# Substitutions in a minibinder designed against an HK97 gp10 family phage protein

Target, an HK97 gp10 family phage protein: MSVKIEGIDSVRRVLSDLLPSEARLLTRQTTKDVAQAIVDQATPLMPVDQGDLVRSTKARQEKDKDGVGQASVRVEKRAFYWRFLEYGDGPDGIEYAFFARARELVMSNIDEVATRAFVRRLAARIQKVAGR

Starting minibinder, 87 residues: MSKIFKFMIALSRFANYVKKVGPKNFKKNFKKDKEAQKLFNDALTPLKILLKKISTEKLKKEFIEQLKKTFKIYKKMEKKAKKEEKQ

Modelled complex:
């Protein structure tokens, strides 16, 4: 089953009417949402007694690359020990692998995850513009 | 590189070009402007592939719906801007 978009001219108009700042904003928000999805998948995999690690794990906006927003998953300094838990070098010897597993879950379905984020952000932008 | 990211890169480049040449000039000259056509096709190609690749029909329908809504809103904004120029 093929998906039809209203004529090529309609798509061209949508793309041509989007301001460069709005396009960049959508890419920044989408990439940050993907990073947040990794955070959301990683935190349930962390040791149950590691509240500081959960609170310290953030999606952060990074410098844009080629006009597209960039984002990362970062752990704040308070939970600097996270690498020992991730790789199994902590006191219990357990390799928790919360980031490795979370990244695999998100990246294996990246087109759908990122598209869902992009569509949500586009919808929010449309609502904001329409309400003015 | 995934299709959504290829689309977003192409979208950003296309939008910058339209701003550079001006929306009126872009629309007027599109059929003759090979660079404009290339930049548009660079965005359209990954979008088409992405829409076929997405397995969740609800997400696919919502994506298309949001593109249609964006088009209607920008047409409405264009009409409003013309009214304000005449005042």

The site is largely helical. It combines nonpolar target residues, including Val11, Val14, Leu15, Leu18, Phe118 and Ile126, with charged ones such as Arg12, Asp17, Asp111 and Glu112. The binder has four helices and engages mainly through the first, third and fourth.

All structures and binding outcomes here are computed rather than measured. Each variant is built on, and compared with, the best design so far, called the template. Substitutions always refer to the binder.

## Variant 1

Once p.Lys48Ile, p.Lys60Arg and p.Phe71Ala are introduced, the predicted interaction strengthens. In helix 3, Ile48 packs against target Ile5 and Ile8, where lysine had no stable partner. In helix 4, Ala71 keeps target Ser10 and Arg13 but releases Val14, and position 60 remains without a steady contact. Added nonpolar packing or relief of crowding may contribute. All three substitutions are carried forward.

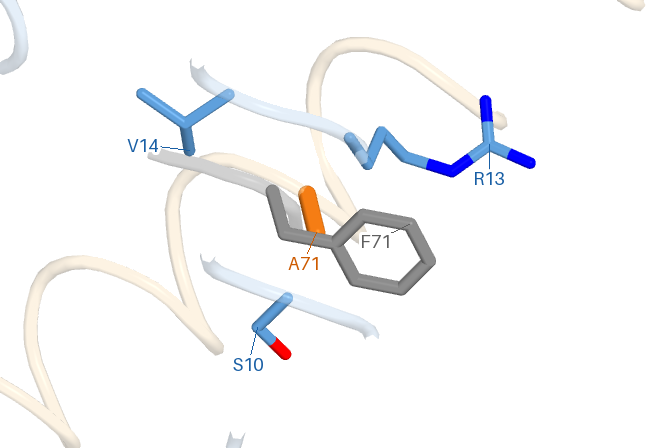
The p.Phe71Ala site with target Ser10, Arg13 and Val14, showing the old side chain in gray, the new in orange and target residues in blue. Throughout, dashed lines are the polar contacts of just the one model drawn; the text counts only contacts that most of the models share.

## Variant 2

The sequence containing p.Phe14Trp, p.Lys27Arg and p.Ile64His is predicted to bind more loosely. The larger Trp14 in helix 1 keeps target Leu15 but trades Pro20 for Ser16. Arg27 in helix 2 preserves the salt bridge to target Asp17, while His64 largely withdraws from target Glu6. Disturbed packing is a plausible cause. The template is retained.

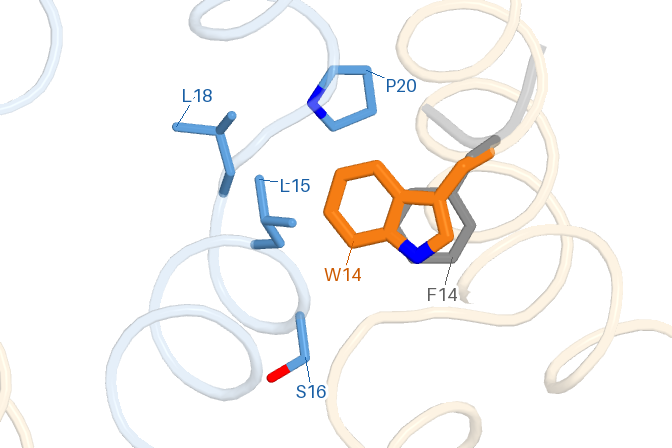
The p.Phe14Trp site with target Leu15, Ser16, Leu18 and Pro20.

## Variant 3

The p.Leu50Asn, p.Leu59Ile and p.Leu67Phe variant looks, as modelled, like a much worse binder than the template. Asn50 adds a hydrogen bond to target Thr115, but Ile59 only grazes target Arg116, against which leucine packed. Phe67 in helix 4 leaves target Val14 and reaches Val119 and Leu122. Side-chain shape may matter more here than the added polar bond.

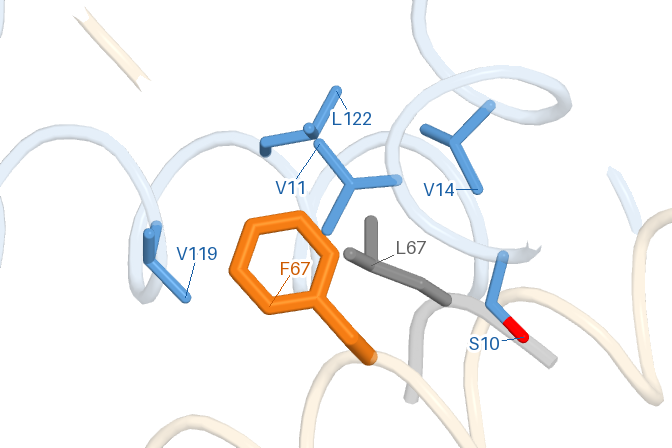
The p.Leu67Phe site with target Val11, Val14, Val119 and Leu122.

## Variant 4

With p.Lys3Tyr, p.Leu50Gln and p.Tyr74Val in place, the computed interaction weakens. Binder positions 3 and 4 lose their backbone hydrogen bonds to target Asp111, and Gln50 exchanges packing there for a hydrogen bond to target Thr115. The short Val74 in helix 4 touches target Arg13 and Asp17 but no longer Leu18. Any of these losses could contribute.

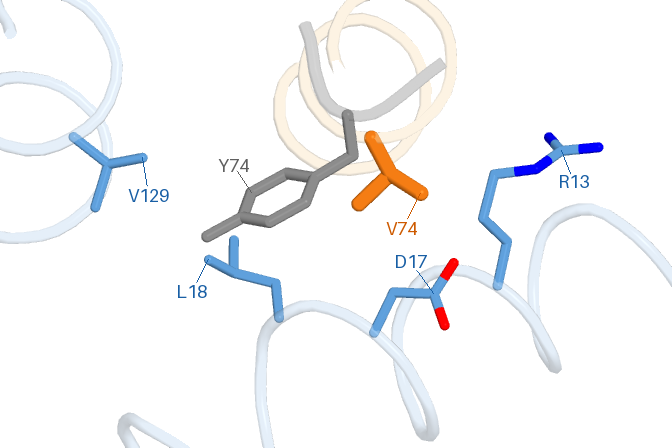
The p.Tyr74Val site with target Arg13, Asp17 and Leu18.

## Variant 5

A sequence carrying p.Lys52Leu and p.Leu67Val is expected to bind far more loosely. Leu52 keeps target Ile5 and adds Val3, while Val67 still meets target Val11 and Val14. These direct contacts do not explain the drop. Elsewhere, binder Phe14 and Ala43 lose target Leu15, and binder Leu47 loses target Val11, suggesting a wider shift in packing.

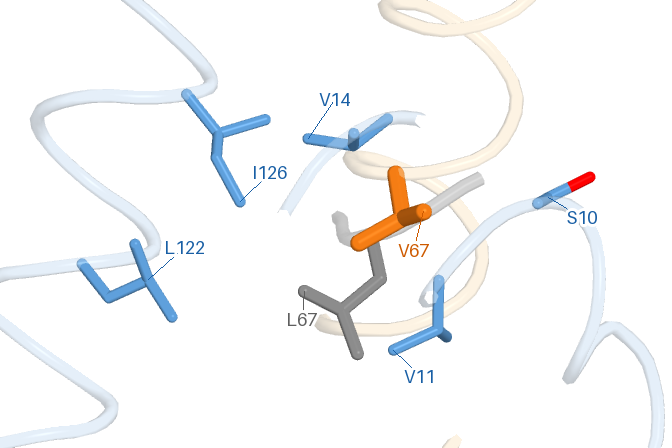
The p.Leu67Val site with target Val11, Val14, Leu122 and Ile126.

## Variant 6

In prediction, the p.Lys3Tyr, p.Phe40Leu and p.Lys52Ser variant binds about as well as the template, which is retained. Tyr3 keeps the backbone hydrogen bond to target Asp111, which needs no particular side chain. Leu40 in helix 3 holds target Leu15 but releases Arg12 and Ser16, and Ser52 moves from target Ile5 to Val3. Gains elsewhere, including binder Phe7 against target Leu15, may offset the losses.

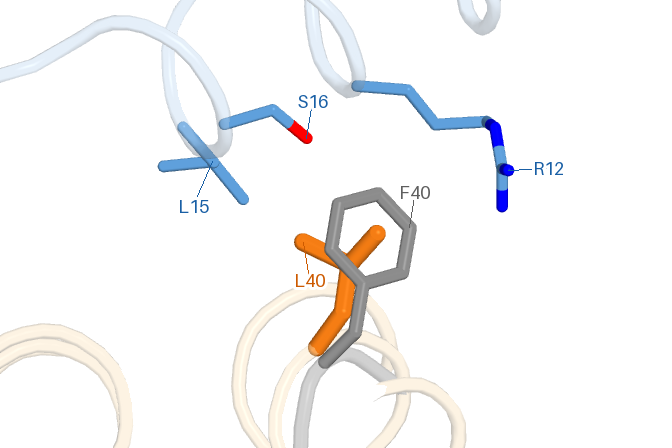
The p.Phe40Leu site with target Arg12, Leu15 and Ser16.

## Variant 7

Introducing p.Lys3Tyr and p.Lys19Glu strengthens the modelled interaction. Lys19 in helix 1 only brushed target Pro20, whereas Glu19 packs against it and forms a salt bridge with target Arg24. Tyr3 again keeps its backbone bond to target Asp111. Charge complementarity is a plausible explanation, although neither substitution is tested alone. Both enter the template.

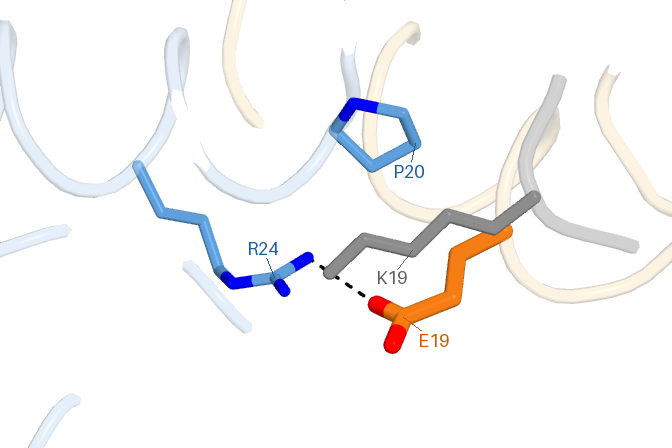
The p.Lys19Glu site with target Pro20 and Arg24.

## Variant 8

The sequence containing p.Phe7Tyr, p.Arg60Lys and p.Lys68Ala is predicted to bind less tightly. Tyr7 brings a hydroxyl to a nonpolar patch, keeping target Phe118 but losing Leu15. Ala68 gives up the packing and salt bridge with target Glu6. These losses may outweigh any relief at position 60, where arginine lay near the like-charged target Lys4 and lysine now touches target Met1.

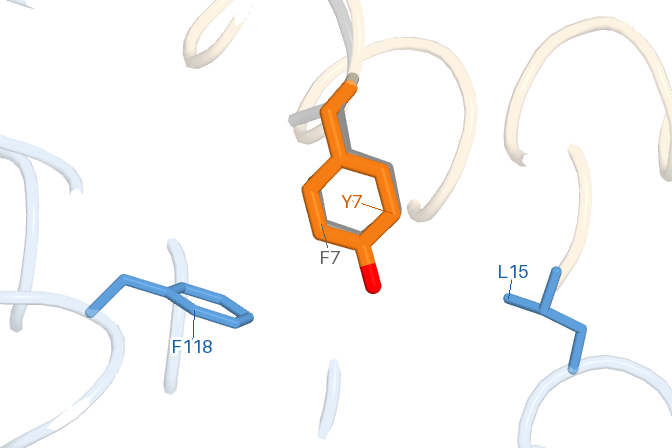
The p.Phe7Tyr site with target Leu15 and Phe118.

## Variant 9

The p.Lys52Glu, p.Glu57Lys and p.Tyr74Met variant is modelled as a worse binder than the template. Position 52, previously skimming target Lys4, hydrogen bonds to the backbone of target Met1, while position 57 still has no stable partner. Met74 retains target Val14, Asp17 and Leu18 and adds Arg13. The contacts leave the decline unexplained.

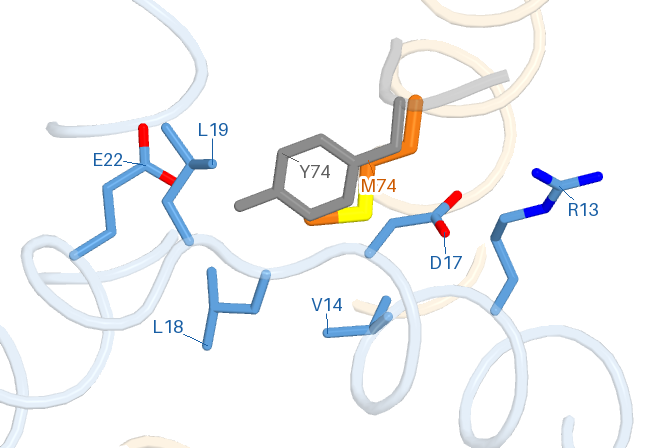
The p.Tyr74Met site with target Arg13, Val14, Asp17 and Leu18.

## Variant 10

Once p.Ile4Ala, p.Ser12Gly and p.Tyr74Met are introduced, the predicted interaction weakens. Ala4 in helix 1 keeps its backbone bond to target Asp111 but no longer reaches Ala114 or Thr115. Gly12 loosens the contact with target Val68, while Met74 keeps tyrosine's partners. Reduced packing along helix 1 is one possible cause.

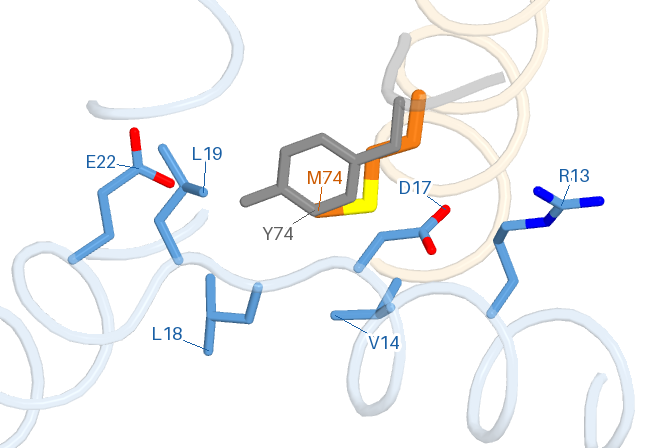
The p.Tyr74Met site beside target Val14, Asp17, Leu18 and Leu19.

## Variant 11

A sequence with p.Leu51Ala, p.Lys61Glu and p.Glu62Asp is computed to bind much more loosely. Ala51 loses a marginal contact with target Val11, position 61 stays unengaged, and position 62 still only grazes target Val119. These small changes explain little. Farther along helix 4, binder Ala71 and Glu78 lose target Arg13 and binder Tyr74 loses target Val14, suggesting an indirect effect.

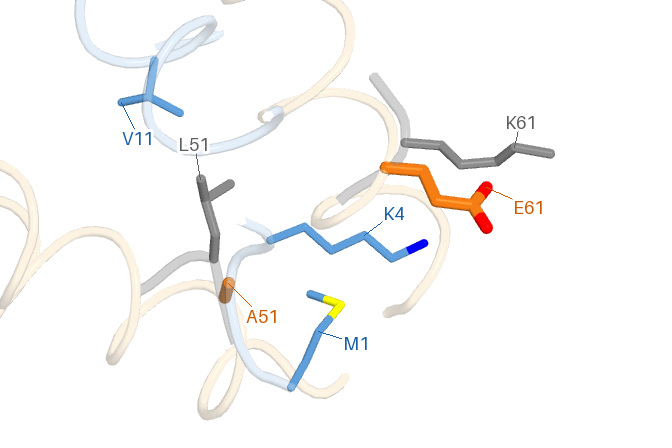
The p.Leu51Ala and p.Lys61Glu sites with target Met1, Lys4 and Val11.

## Variant 12

The p.Ser12Gly, p.Thr45Asn and p.Lys52Glu variant looks, in prediction, like a better binder than the template. Ser12 packed against target Val68, whereas glycine lightly touches the target loop from Asp66 to Val68. Position 45 remains unengaged, and position 52 still skims target Lys4. The contacts do not account for the gain. Gly12 and Glu52 each appeared earlier in a poorer variant, so a combination's outcome need not apply to each member. All three substitutions are carried forward.

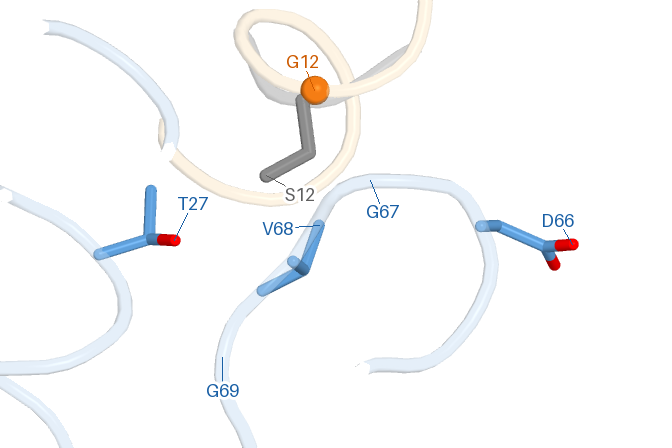
The p.Ser12Gly site with target Asp66, Gly67 and Val68.

## Variant 13

After p.Met8Leu and p.Asn25Pro are introduced, the computed interaction persists essentially unaltered. Leu8 keeps target Thr27 and Thr30 and adds Phe118, while position 25 in helix 2 has no lasting contact either way. Binder Ser2 loses its hydrogen bond to target Asp111, perhaps cancelling the added packing. Neither substitution is kept.

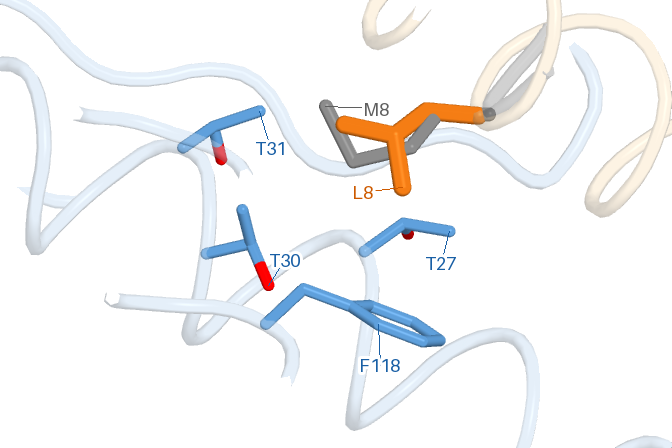
The p.Met8Leu site with target Thr27, Thr30 and Phe118.

## Variant 14

The sequence containing p.Ala15Phe, p.Phe40Ile and p.Leu59His is predicted to bind far more loosely. In the template, Ala15 meets target Pro20, Phe40 covers target Arg12, Leu15 and Ser16, and Leu59 rests on target Glu112, Thr115 and Arg116. The variant cannot be placed reliably on the target, so its contacts are unknown, and crowding by Phe15 is only a conjecture.

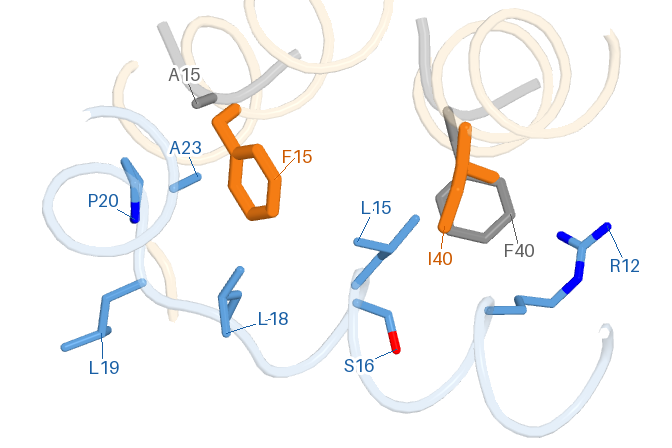
The p.Ala15Phe and p.Phe40Ile sites with target Arg12, Leu15, Ser16 and Pro20.

## Variant 15

The p.Phe26Trp, p.Leu51Tyr and p.Gln66Met variant is modelled as a much worse binder than the template. Trp26 makes fuller contact with target Ser16, Tyr51 loses a faint contact with target Val11, and Met66 shifts from target Leu122 and Ala123 to Val119 and Arg120. Binder Ser2 and Thr56 lose their hydrogen bonds to target Asp111 and Glu112, respectively, so the added bulk may reseat the binder.

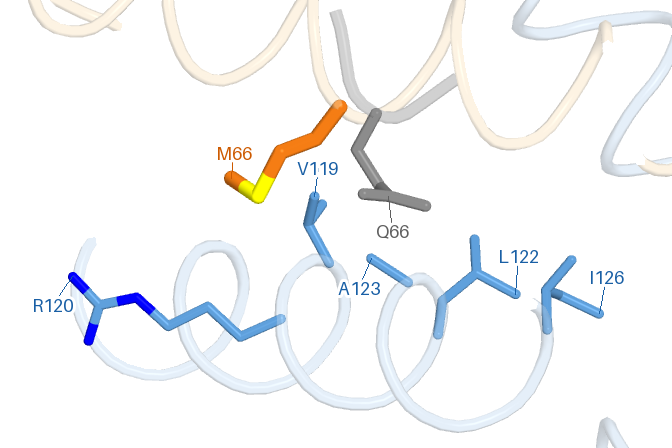
The p.Gln66Met site with target Val119, Arg120, Leu122 and Ala123.

## Variant 16

With p.Phe14Trp and p.Tyr74Met introduced, the predicted interaction weakens sharply. Trp14 packs against target Leu15, which phenylalanine only brushed, and hydrogen bonds to its backbone. Met74 loses the backbone hydrogen bond with target Arg13 and the packing against Ile126. Binder Phe40, Leu44 and Leu67 also shed contacts, and together these losses may outweigh the new bond.

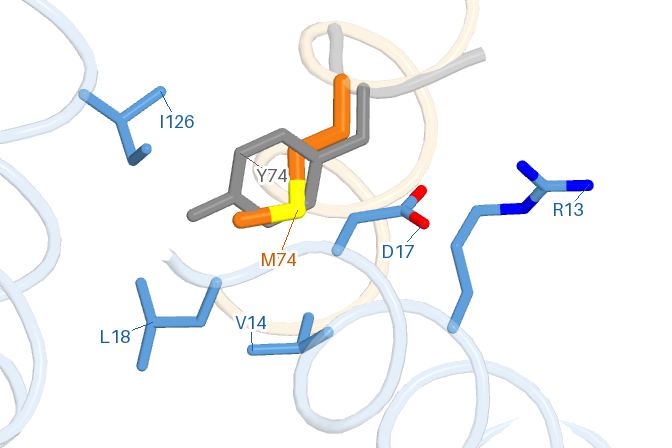
The p.Tyr74Met site with target Arg13, Val14, Leu18 and Ile126.

## Variant 17

A sequence carrying p.Ile4Gln, p.Leu44Glu and p.Tyr74Lys is expected to bind much less tightly. Gln4 gains a hydrogen bond to target Thr115, and Glu44 in helix 3 forms a salt bridge with target Arg12 but leaves Leu15. Lys74 retains only target Asp17, losing Arg13, Val14, Leu18 and Ile126. New polar bonds apparently fail to replace the nonpolar packing.

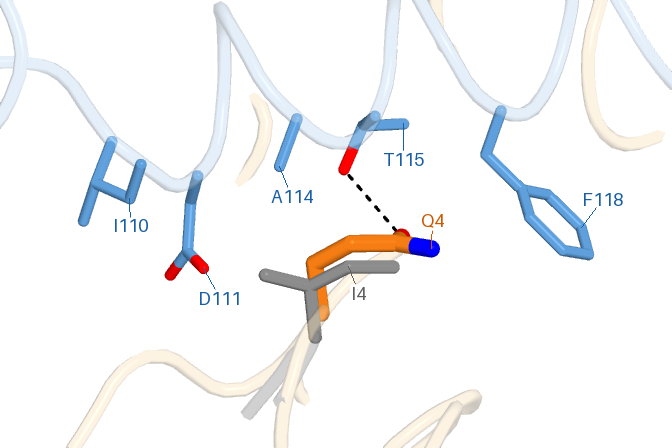
The p.Ile4Gln site with target Asp111, Ala114, Thr115 and Phe118.

## Variant 18

The p.Lys27Arg, p.Leu44Ile and p.Tyr74Met variant looks, as computed, like a far worse binder than the template. Arg27 keeps the salt bridge to target Asp17 but not the packing. The β-branched Ile44 meets target Val11 instead of Arg12 and Leu15, and Met74 again loses target Arg13 and Ile126. Even chemically similar side chains may therefore fit differently.

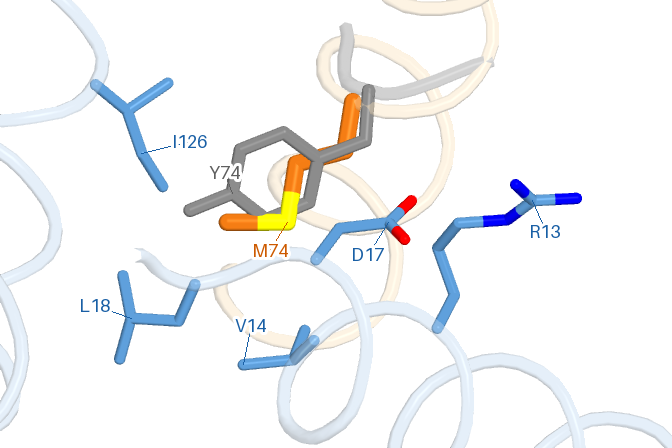
The p.Tyr74Met site beside target Arg13, Asp17, Leu18 and Ile126.

## Final design and target preferences

Variant 12 is the best design overall, with a confidently modelled interface and far better predicted binding than the start. It carries p.Lys3Tyr, p.Ser12Gly, p.Lys19Glu, p.Thr45Asn, p.Lys48Ile, p.Lys52Glu, p.Lys60Arg and p.Phe71Ala.

Final sequence: MSYIFKFMIALGRFANYVEKVGPKNFKKNFKKDKEAQKLFNDALNPLIILLEKISTEKLRKEFIEQLKKTAKIYKKMEKKAKKEEKQ

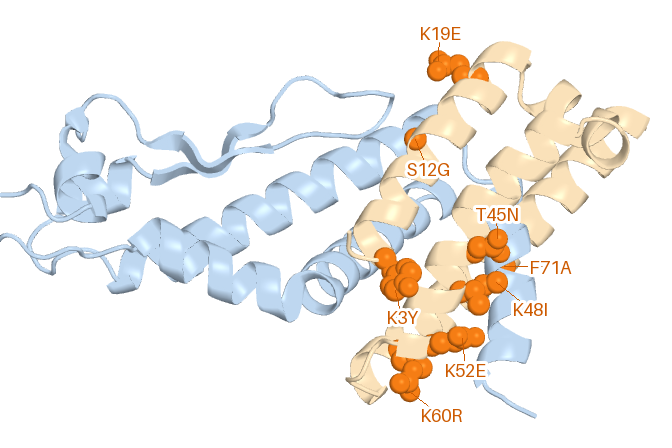
The final complex, with the target in pale blue, the binder in pale orange and side chains that differ from the start as orange spheres.

Because substitutions always come in groups, preferences at single positions are inferences. The predictions favor closely fitted nonpolar side chains: binder Phe7, Phe40 and Leu44 around target Leu15, Ile4 on target Ala114, Leu59 and Phe63 near target Thr115, and Leu67 on target Val14. They favor tyrosine at binder position 74, spanning target Val14, Leu18 and Ile126, as every variant replacing it fares worse. Small side chains suit binder positions 12, 15 and 71.

Around this core, the favored design pairs opposite charges: binder Glu19, Lys27, Lys68 and Glu78 with target Arg24, Asp17, Glu6 and Arg13, respectively. Hydrogen bonds join the binder's N-terminal residues to target Asp111 and its Thr56 to target Glu112.

The predictions disfavor combinations that place tryptophan at binder position 14, replace its leucines at 44, 51, 59 or 67, or trade nonpolar side chains at 4 or 50 for a hydrogen bond to target Thr115. They favor adding complementary charge where the existing nonpolar fit is preserved.